# A nanobody against an NHL repeat protein

A glutamine lies at the heart of this site, with leucines and acidic side chains nearby. It belongs to the target, an NHL repeat protein from *Adineta steineri*, possibly shown here as a single domain.

Target sequence: MNVTSCFGLFVDINDSLYCSMCDDHQVVKRSPNDPLMASNRVAAGIGRAGSASNQLNNPVGIFVDVNMDLYVADSFNNRVQLFQPGELNGLTVAGSKSLNPTITLGYPTGILLDAEKYLFIVDRGNHRIVGSGLNGFRCLVGCDGRGSQSNQLSNPFSFSFDRSGNMFVTDESNHRIQKFQYFKESCEKIKKKNYHRKLG

Starting nanobody: DVQLQESGGGLVQAGGSLRLSCAASGSISNLSVMGWWRQAPGKEREFVARIIGGTTPTLADSVKGRFTISIDSAENTLALQMNRLKPEDTAVYYCFAYRYRRYWGQGTQVTVSS

Folding the sequences together gives this model.
Amino acid sequence: MNVTSCFGLFVDINDSLYCSMCDDHQVVKRSPNDPLMASNRVAAGIGRAGSASNQLNNPVGIFVDVNMDLYVADSFNNRVQLFQPGELNGLTVAGSKSLNPTITLGYPTGILLDAEKYLFIVDRGNHRIVGSGLNGFRCLVGCDGRGSQSNQLSNPFSFSFDRSGNMFVTDESNHRIQKFQYFKESCEKIKKKNYHRKLG
Amino acid sequence: DVQLQESGGGLVQAGGSLRLSCAASGSISNLSVMGWWRQAPGKEREFVARIIGGTTPTLADSVKGRFTISIDSAENTLALQMNRLKPEDTAVYYCFAYRYRRYWGQGTQVTVSS
Repeated sequence: MNVTSCFGLFVDINDSLYCSMCDDHQVVKRSPNDPLMASNRVAAGIGRAGSASNQLNNPVGIFVDVNMDLYVADSFNNRVQLFQPGELNGLTVAGSKSLNPTITLGYPTGILLDAEKYLFIVDRGNHRIVGSGLNGFRCLVGCDGRGSQSNQLSNPFSFSFDRSGNMFVTDESNHRIQKFQYFKESCEKIKKKNYHRKLG
Repeated sequence: DVQLQESGGGLVQAGGSLRLSCAASGSISNLSVMGWWRQAPGKEREFVARIIGGTTPTLADSVKGRFTISIDSAENTLALQMNRLKPEDTAVYYCFAYRYRRYWGQGTQVTVSS
């Protein structure tokens, strides 16, 4: 696997490597026990762009949970797909034609799940980060429109959490990395420690 | 949050039938996807069947024609009818649901003796 051609890379808990092949409209997987000469296995997509449940169009972000559920930011289809092991057809869990009412996405790129399995999405074309909860998706960062202010983003591409729960967002068109403190659990902690740091 | 509880597992001879049930703690009509996975010893979990919004079900090729999945909204349960069981169907069967996140049941053992 040539990792320099991957738009997204992910290593699961079994040390298997996943690569989103943007130009091939698929996600491929290689396990550490695969023979050196073995072809990469196709984990999602059929190698042709399209919007059917077994297709992808310019996939970017990848996340694989401990149950080997594969989440893919299907960027040019404005959706996030979930592929369960052994199933070729994905479930649309966010965006265009999603199973539940969700939020409209524009070219999603980055995705992560938190410890409670809620989905967080870099909604690049809408210049924001969105996250799911019990009652659906909500905007978390960049909710006042595109811009360069401390609470705004411009064409964000990826993000991550640190061990303290801070979000680090690549705010690509502002040429900076931004840090946001994410408080979801305690109003008292939010009131007493309501500091937000920016990384520019 | 949704809690899922499976029942109906057990020991059955090859060629026999079992019916699994999955009860949900909240209204099943609020779950957009429900279904069944299974895990045999030493193997990864694999998809068995799912139903989206109570409509057309999808079944794995290995169980088509033998298994039927259904939702009973009045009883608030998901069912898996398993006919013509084979030893290869021996596994722990898990109920799952999806609404903005994945929910799993605890699993029920199905053992098919030859």

All structures and binding outcomes here are computed estimates, and none has been measured. Residues are numbered sequentially along each chain, without antibody numbering conventions. Each variant carries one mutation in the binder and is compared with the baseline, the best design up to that point.

## 1. Isoleucine 28 to valine

Ile28, in CDR1, has no lasting contact with the target. When it comes to shortening it to valine, predicted binding gets worse. The variant cannot be placed reliably, and the contacts offer no explanation.

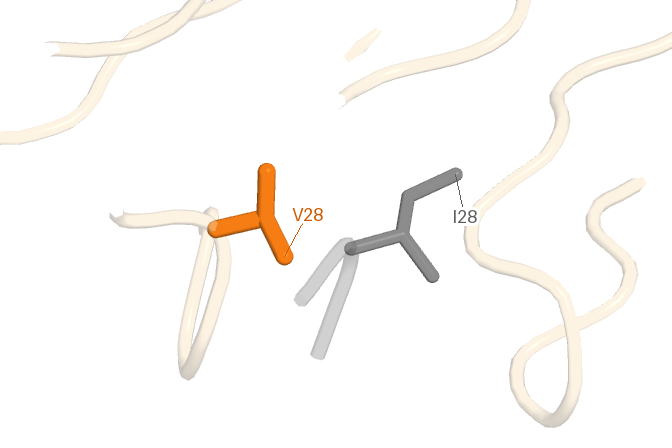
Isoleucine 28 to valine, overlaid on the baseline pose, with the old side chain gray and the new one orange; target residues, blue in these close-ups, are too distant to appear. Here and below, any dashes link polar atoms that lie close in one sampled model; the discussion ignores those that don't recur across predictions.

## 2. Arginine 50 to histidine

Arg50, in CDR2, hydrogen-bonds to the target's Gln84 and rests against its Glu87 and Leu91. With histidine, predicted affinity goes down. No dependable pose emerges; the shorter, mostly neutral ring probably cannot span the same partners.

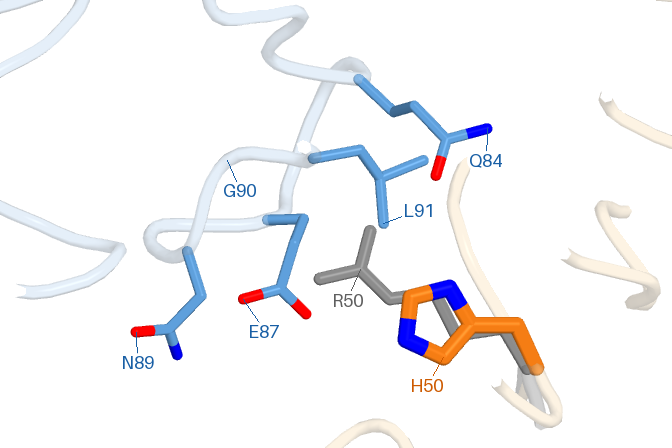
Arginine 50 to histidine, overlaid on the baseline pose, with target Gln84, Glu87, Asn89 and Leu91.

## 3. Arginine 101 to valine

Arg101, in CDR3, hydrogen-bonds to the backbone of the target's Glu116 and lies along its Lys117 and Tyr118. With valine in place, predicted binding falls. The pose is uncertain, but valine has neither arginine's reach nor a side-chain hydrogen-bond donor, a likely cause.

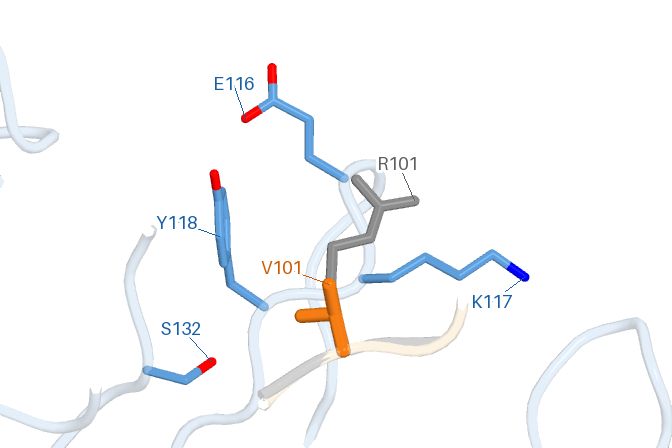
Arginine 101 to valine, with target Glu116, Lys117, Tyr118 and Ser132.

## 4. Threonine 58 to serine

Thr58, in CDR2, makes no persistent target contact. In predicted binding, the serine variant is improved, and it becomes the baseline. Ser58 makes no persistent contact either, while the binder's Arg102 loses its salt bridge to the target's Asp69. These contacts do not account for the gain.

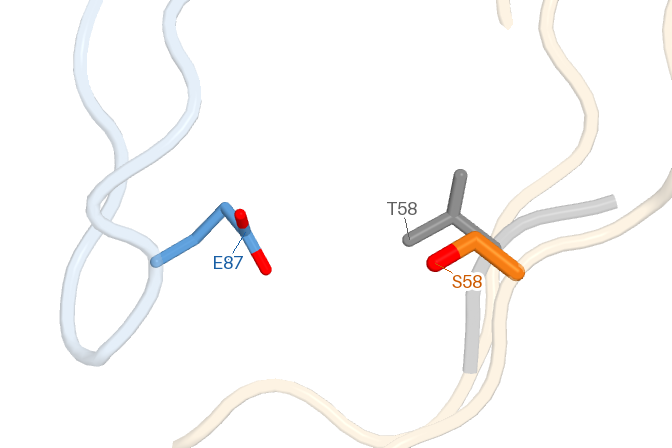
Threonine 58 to serine, with target Glu87.

## 5. Arginine 101 to proline

Arg101 still meets the target's Glu116 backbone, Lys117 and Tyr118. What proline does is sharply reduce predicted binding. The complex cannot be modelled with confidence. Proline removes the long donor side chain, as valine does, and may also distort CDR3 by constraining its backbone.

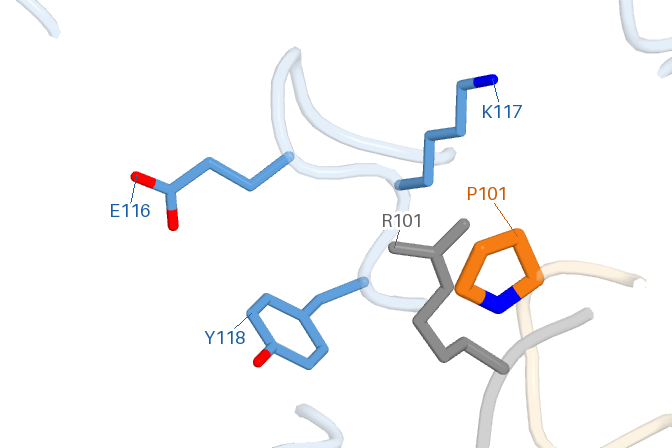
Arginine 101 to proline, with target Glu116, Lys117 and Tyr118.

## 6. Arginine 50 to valine

In this baseline, Arg50 lies against the target's Glu87 and Leu91 and hydrogen-bonds to its Asn89 backbone. As for valine here, predicted binding gets much worse. The binder finds no settled position, plausibly because a short hydrocarbon cannot reach or satisfy the polar partners.

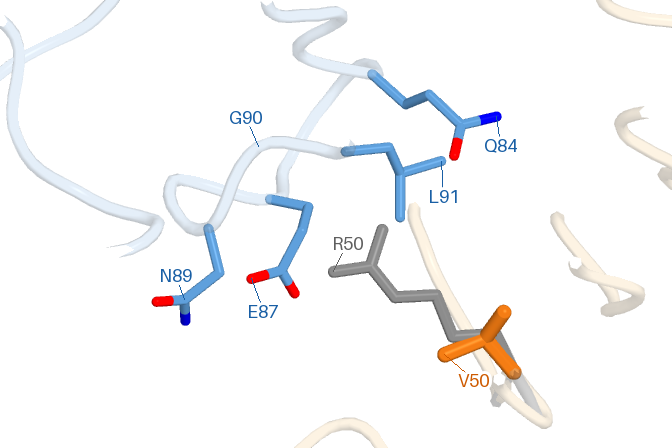
Arginine 50 to valine, overlaid on the baseline pose, with target Gln84, Glu87, Asn89 and Leu91.

## 7. Arginine 99 to histidine

Arg99, in CDR3, only grazes the target's Asn100. With histidine, computed affinity is essentially flat, and the baseline stands. His99 hydrogen-bonds to that asparagine, but the binder's Tyr100 loses its backbone hydrogen bond to the target's Ser132. The two changes may cancel.

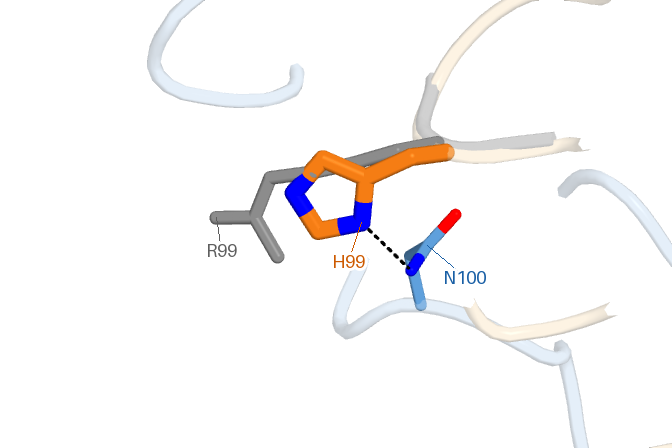
Arginine 99 to histidine, with target Asn100.

## 8. Phenylalanine 96 to leucine

Phe96, at the base of CDR3, sits against the target's Gln84. With leucine in place, predicted binding falls steeply. No trustworthy pose results. Both residues are hydrophobic, so the ring's size and flat face probably matter, whether to cover the glutamine or to support the loop.

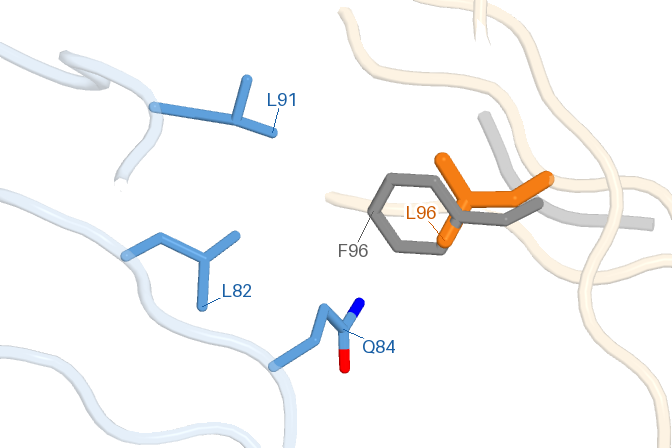
Phenylalanine 96 to leucine, with target Leu82, Gln84 and Leu91.

## 9. Isoleucine 52 to methionine

Ile52, in CDR2, makes a nonpolar contact with the target's Leu91. The methionine variant is impaired in predicted binding. Its placement is unresolved, though a flexible, unbranched chain may fit the leucine less snugly than compact isoleucine does.

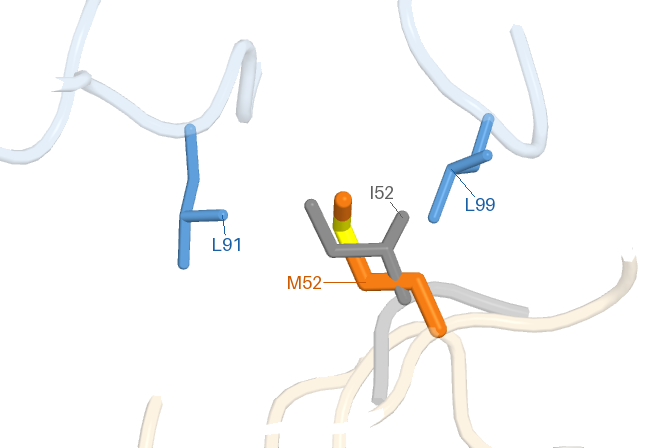
Isoleucine 52 to methionine, with target Leu91 and Leu99.

## 10. Arginine 99 to asparagine

Arg99 has only its glancing contact with the target's Asn100. What asparagine does is leave predicted binding about as it was, so it is not retained. Asn99 hydrogen-bonds to that residue, and the binder's Arg102 regains its salt bridge to the target's Asp69. As with histidine, the new bond may merely replace one to water.

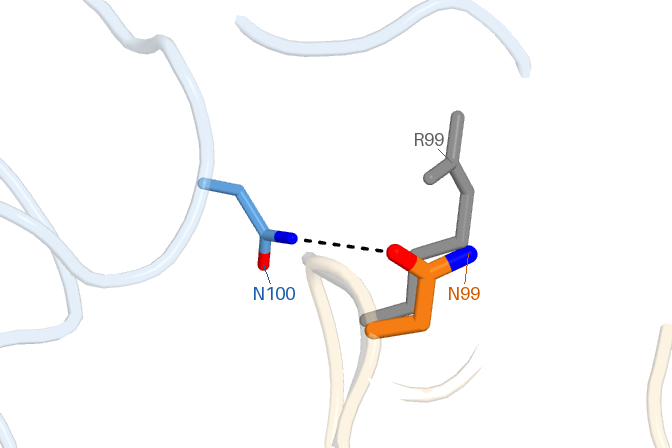
Arginine 99 to asparagine, with target Asn100.

## 11. Arginine 50 to serine

Arg50 spans the target's Glu87, Leu91 and Asn89 backbone. When it comes to serine, predicted binding gets far worse. The model yields no reliable arrangement. A hydroxyl can donate a hydrogen bond, but on so short a side chain it probably falls well short of these partners.

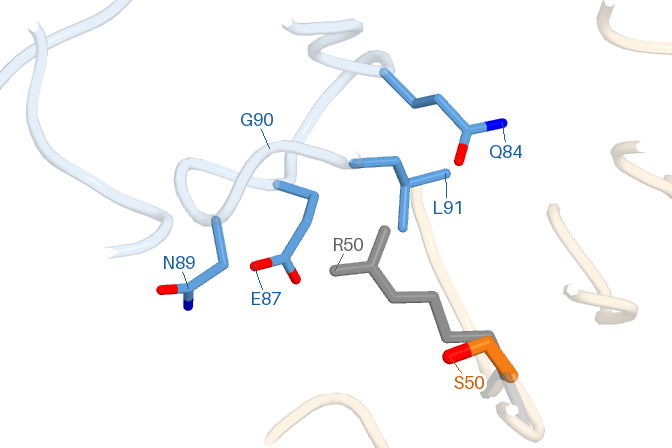
Arginine 50 to serine, overlaid on the baseline pose, with target Gln84, Glu87, Asn89 and Leu91.

## 12. Tyrosine 98 to valine

Tyr98, in CDR3, covers the target's Leu82 and Val93. With valine, expected affinity drops markedly. The binding geometry becomes doubtful; valine is presumably too small to cover the hydrophobic patch beneath the ring.

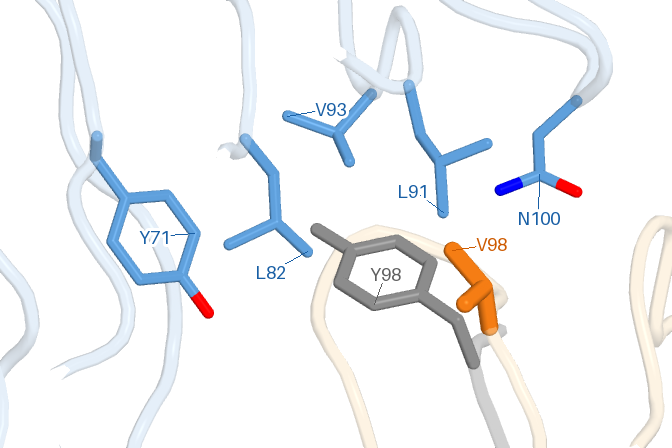
Tyrosine 98 to valine, with target Tyr71, Leu82, Leu91 and Val93.

## 13. Threonine 56 to glutamate

Thr56, in CDR2, has no regular target partner. With glutamate in place, predicted binding rises, and this variant becomes the baseline.

Glu56 has no regular partner either, but contacts shift elsewhere. The binder's Ser32 and Phe47 gain hydrogen bonds to the backbone of the target's Leu99 and Pro85, respectively, while the binder's Trp37 loses one to that proline. The binder's Arg102 trades a salt bridge with the target's Asp65 for one with Asp69, and no longer sits close to the target's like-charged Lys117. The benefit appears to be indirect.

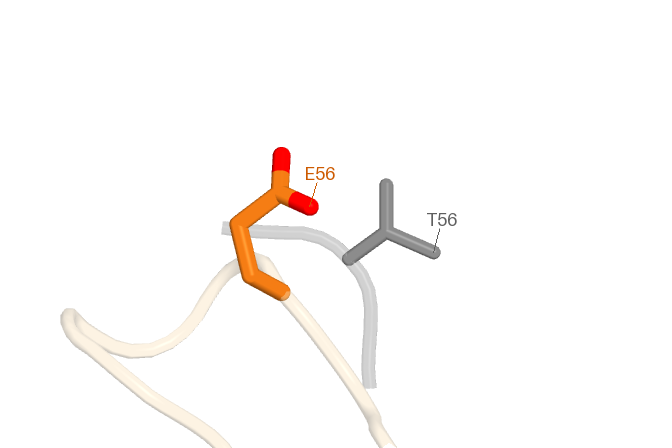
Threonine 56 to glutamate, with no target residue near enough to draw.

## 14. Isoleucine 28 to valine

This mutation returns on a baseline carrying Glu56 and Ser58, where Ile28 still has no lasting target contact. Predicted binding is again impaired. Val28 also stays clear of the target, so the contacts are uninformative; isoleucine may help to shape CDR1.

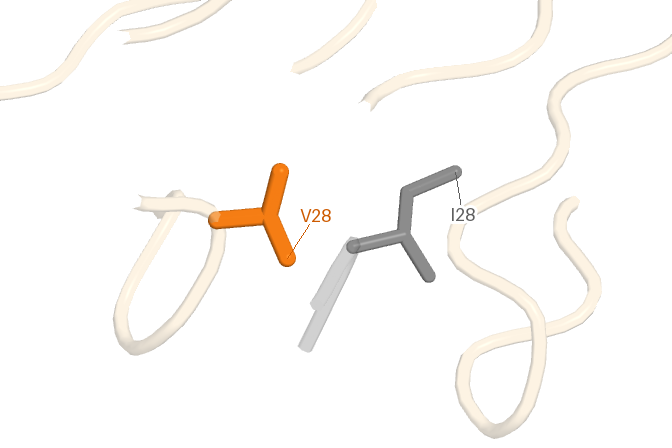
Isoleucine 28 to valine, with the baseline overlaid on the variant's pose and no target residue in range.

## 15. Arginine 102 to leucine

Arg102, in CDR3, forms a salt bridge with the target's Asp69 and leans on its Gln84. What leucine does is greatly boost predicted binding, giving a new baseline. Leu102 nestles against the target's Asp69 and Leu82. The salt bridge, which comes and goes among earlier variants, is probably worth less than a nonpolar contact that extends the binder's cover of the hydrophobic patch.

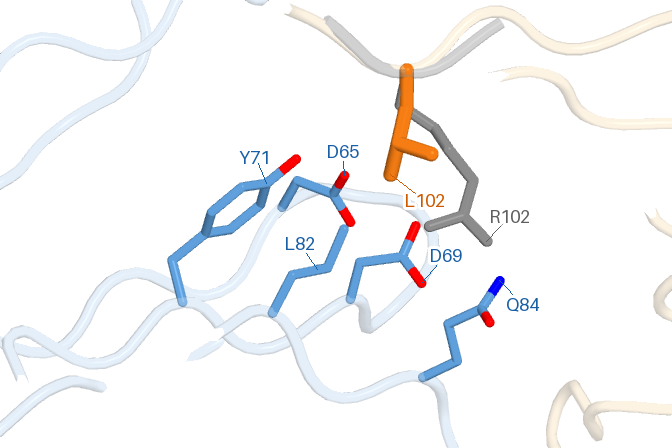
Arginine 102 to leucine, with target Asp65, Asp69, Tyr71, Leu82 and Gln84.

## 16. Serine 58 to arginine

Ser58 just brushes the target's Glu87. As for arginine here, predicted binding stays roughly where it was, and serine is kept. Arg58 lies against the target's Glu87 and Asn89 and forms a salt bridge with the glutamate. The cost of shedding water and immobilizing a long side chain may offset this attraction.

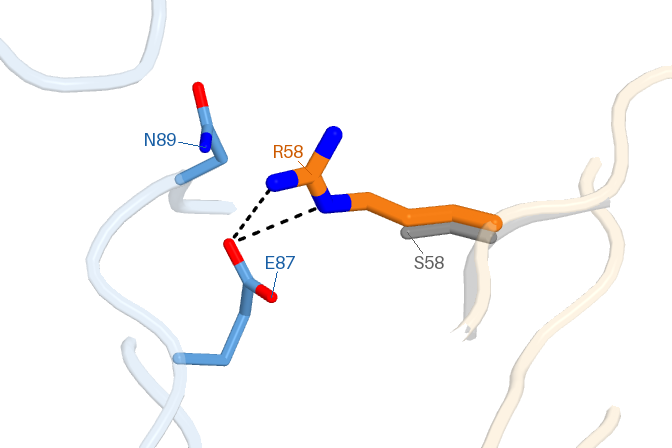
Serine 58 to arginine, with target Glu87 and Asn89.

## 17. Arginine 50 to glutamine

Arg50 now hydrogen-bonds to both the target's Gln84 and its Asn89 backbone, while touching its Leu91. With glutamine, predicted affinity is far lower. No convincing pose remains. Alongside histidine, valine and serine, this suggests that polarity alone is insufficient: arginine's length, charge and multiple donors probably work together.

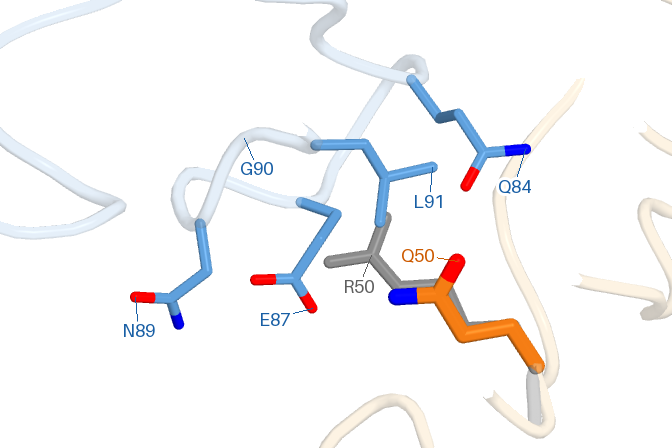
Arginine 50 to glutamine, overlaid on the baseline pose, with target Gln84, Glu87, Asn89 and Leu91.

## 18. Arginine 101 to tryptophan

Arg101 retains its hydrogen bond to the target's Glu116 backbone and its contacts with Lys117 and Tyr118. With tryptophan in place, predicted binding falls sharply. Of these target residues, Trp101 touches only Tyr118. Bulk seems no substitute for a slender chain with a donor at its tip, which valine and proline also lack.

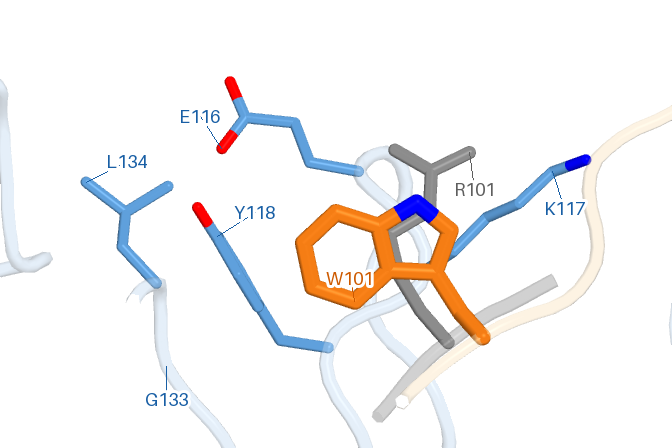
Arginine 101 to tryptophan, with target Glu116, Lys117, Tyr118 and Leu134.

## The resulting design

The best design is variant 15, which combines threonine 58 to serine, threonine 56 to glutamate and arginine 102 to leucine. It is predicted to bind far better than the starting nanobody, and its interface is modelled with confidence.

Final sequence: DVQLQESGGGLVQAGGSLRLSCAASGSISNLSVMGWWRQAPGKEREFVARIIGGTEPSLADSVKGRFTISIDSAENTLALQMNRLKPEDTAVYYCFAYRYRLYWGQGTQVTVSS

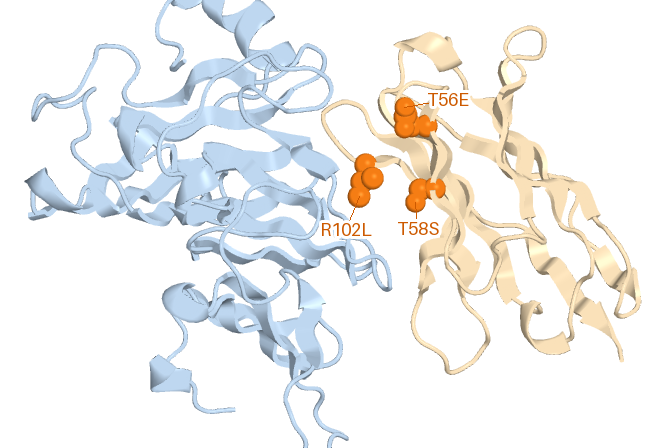
The final complex, with the target pale blue, the binder pale orange and the side chains that differ from the start as orange spheres.

## What this target asks of a binder

The predictions favor arginine at two binder positions: 50, reaching the target's Gln84 and Asn89 backbone, and 101, reaching its Glu116 backbone alongside Lys117 and Tyr118. They also favor well-fitted nonpolar contacts: an aromatic ring at 96 against the target's Gln84, another at 98 over its Val93 and Leu99, isoleucine at 52 against its Leu91, and leucine at 102 against its Leu82.

Away from close contact, the models prefer Ile28, Glu56 and Ser58 in the binder, for reasons that remain unclear. The binder's Glu44 forms salt bridges with the target's Lys29 and Arg41 in the final model, but its contribution is untested.

The changes to avoid, on these predictions, are replacing either anchoring arginine, shrinking the rings at 96 and 98, and loosening the fit at 52. An extra hydrogen bond at 99 or salt bridge at 58 brings no clear predicted gain.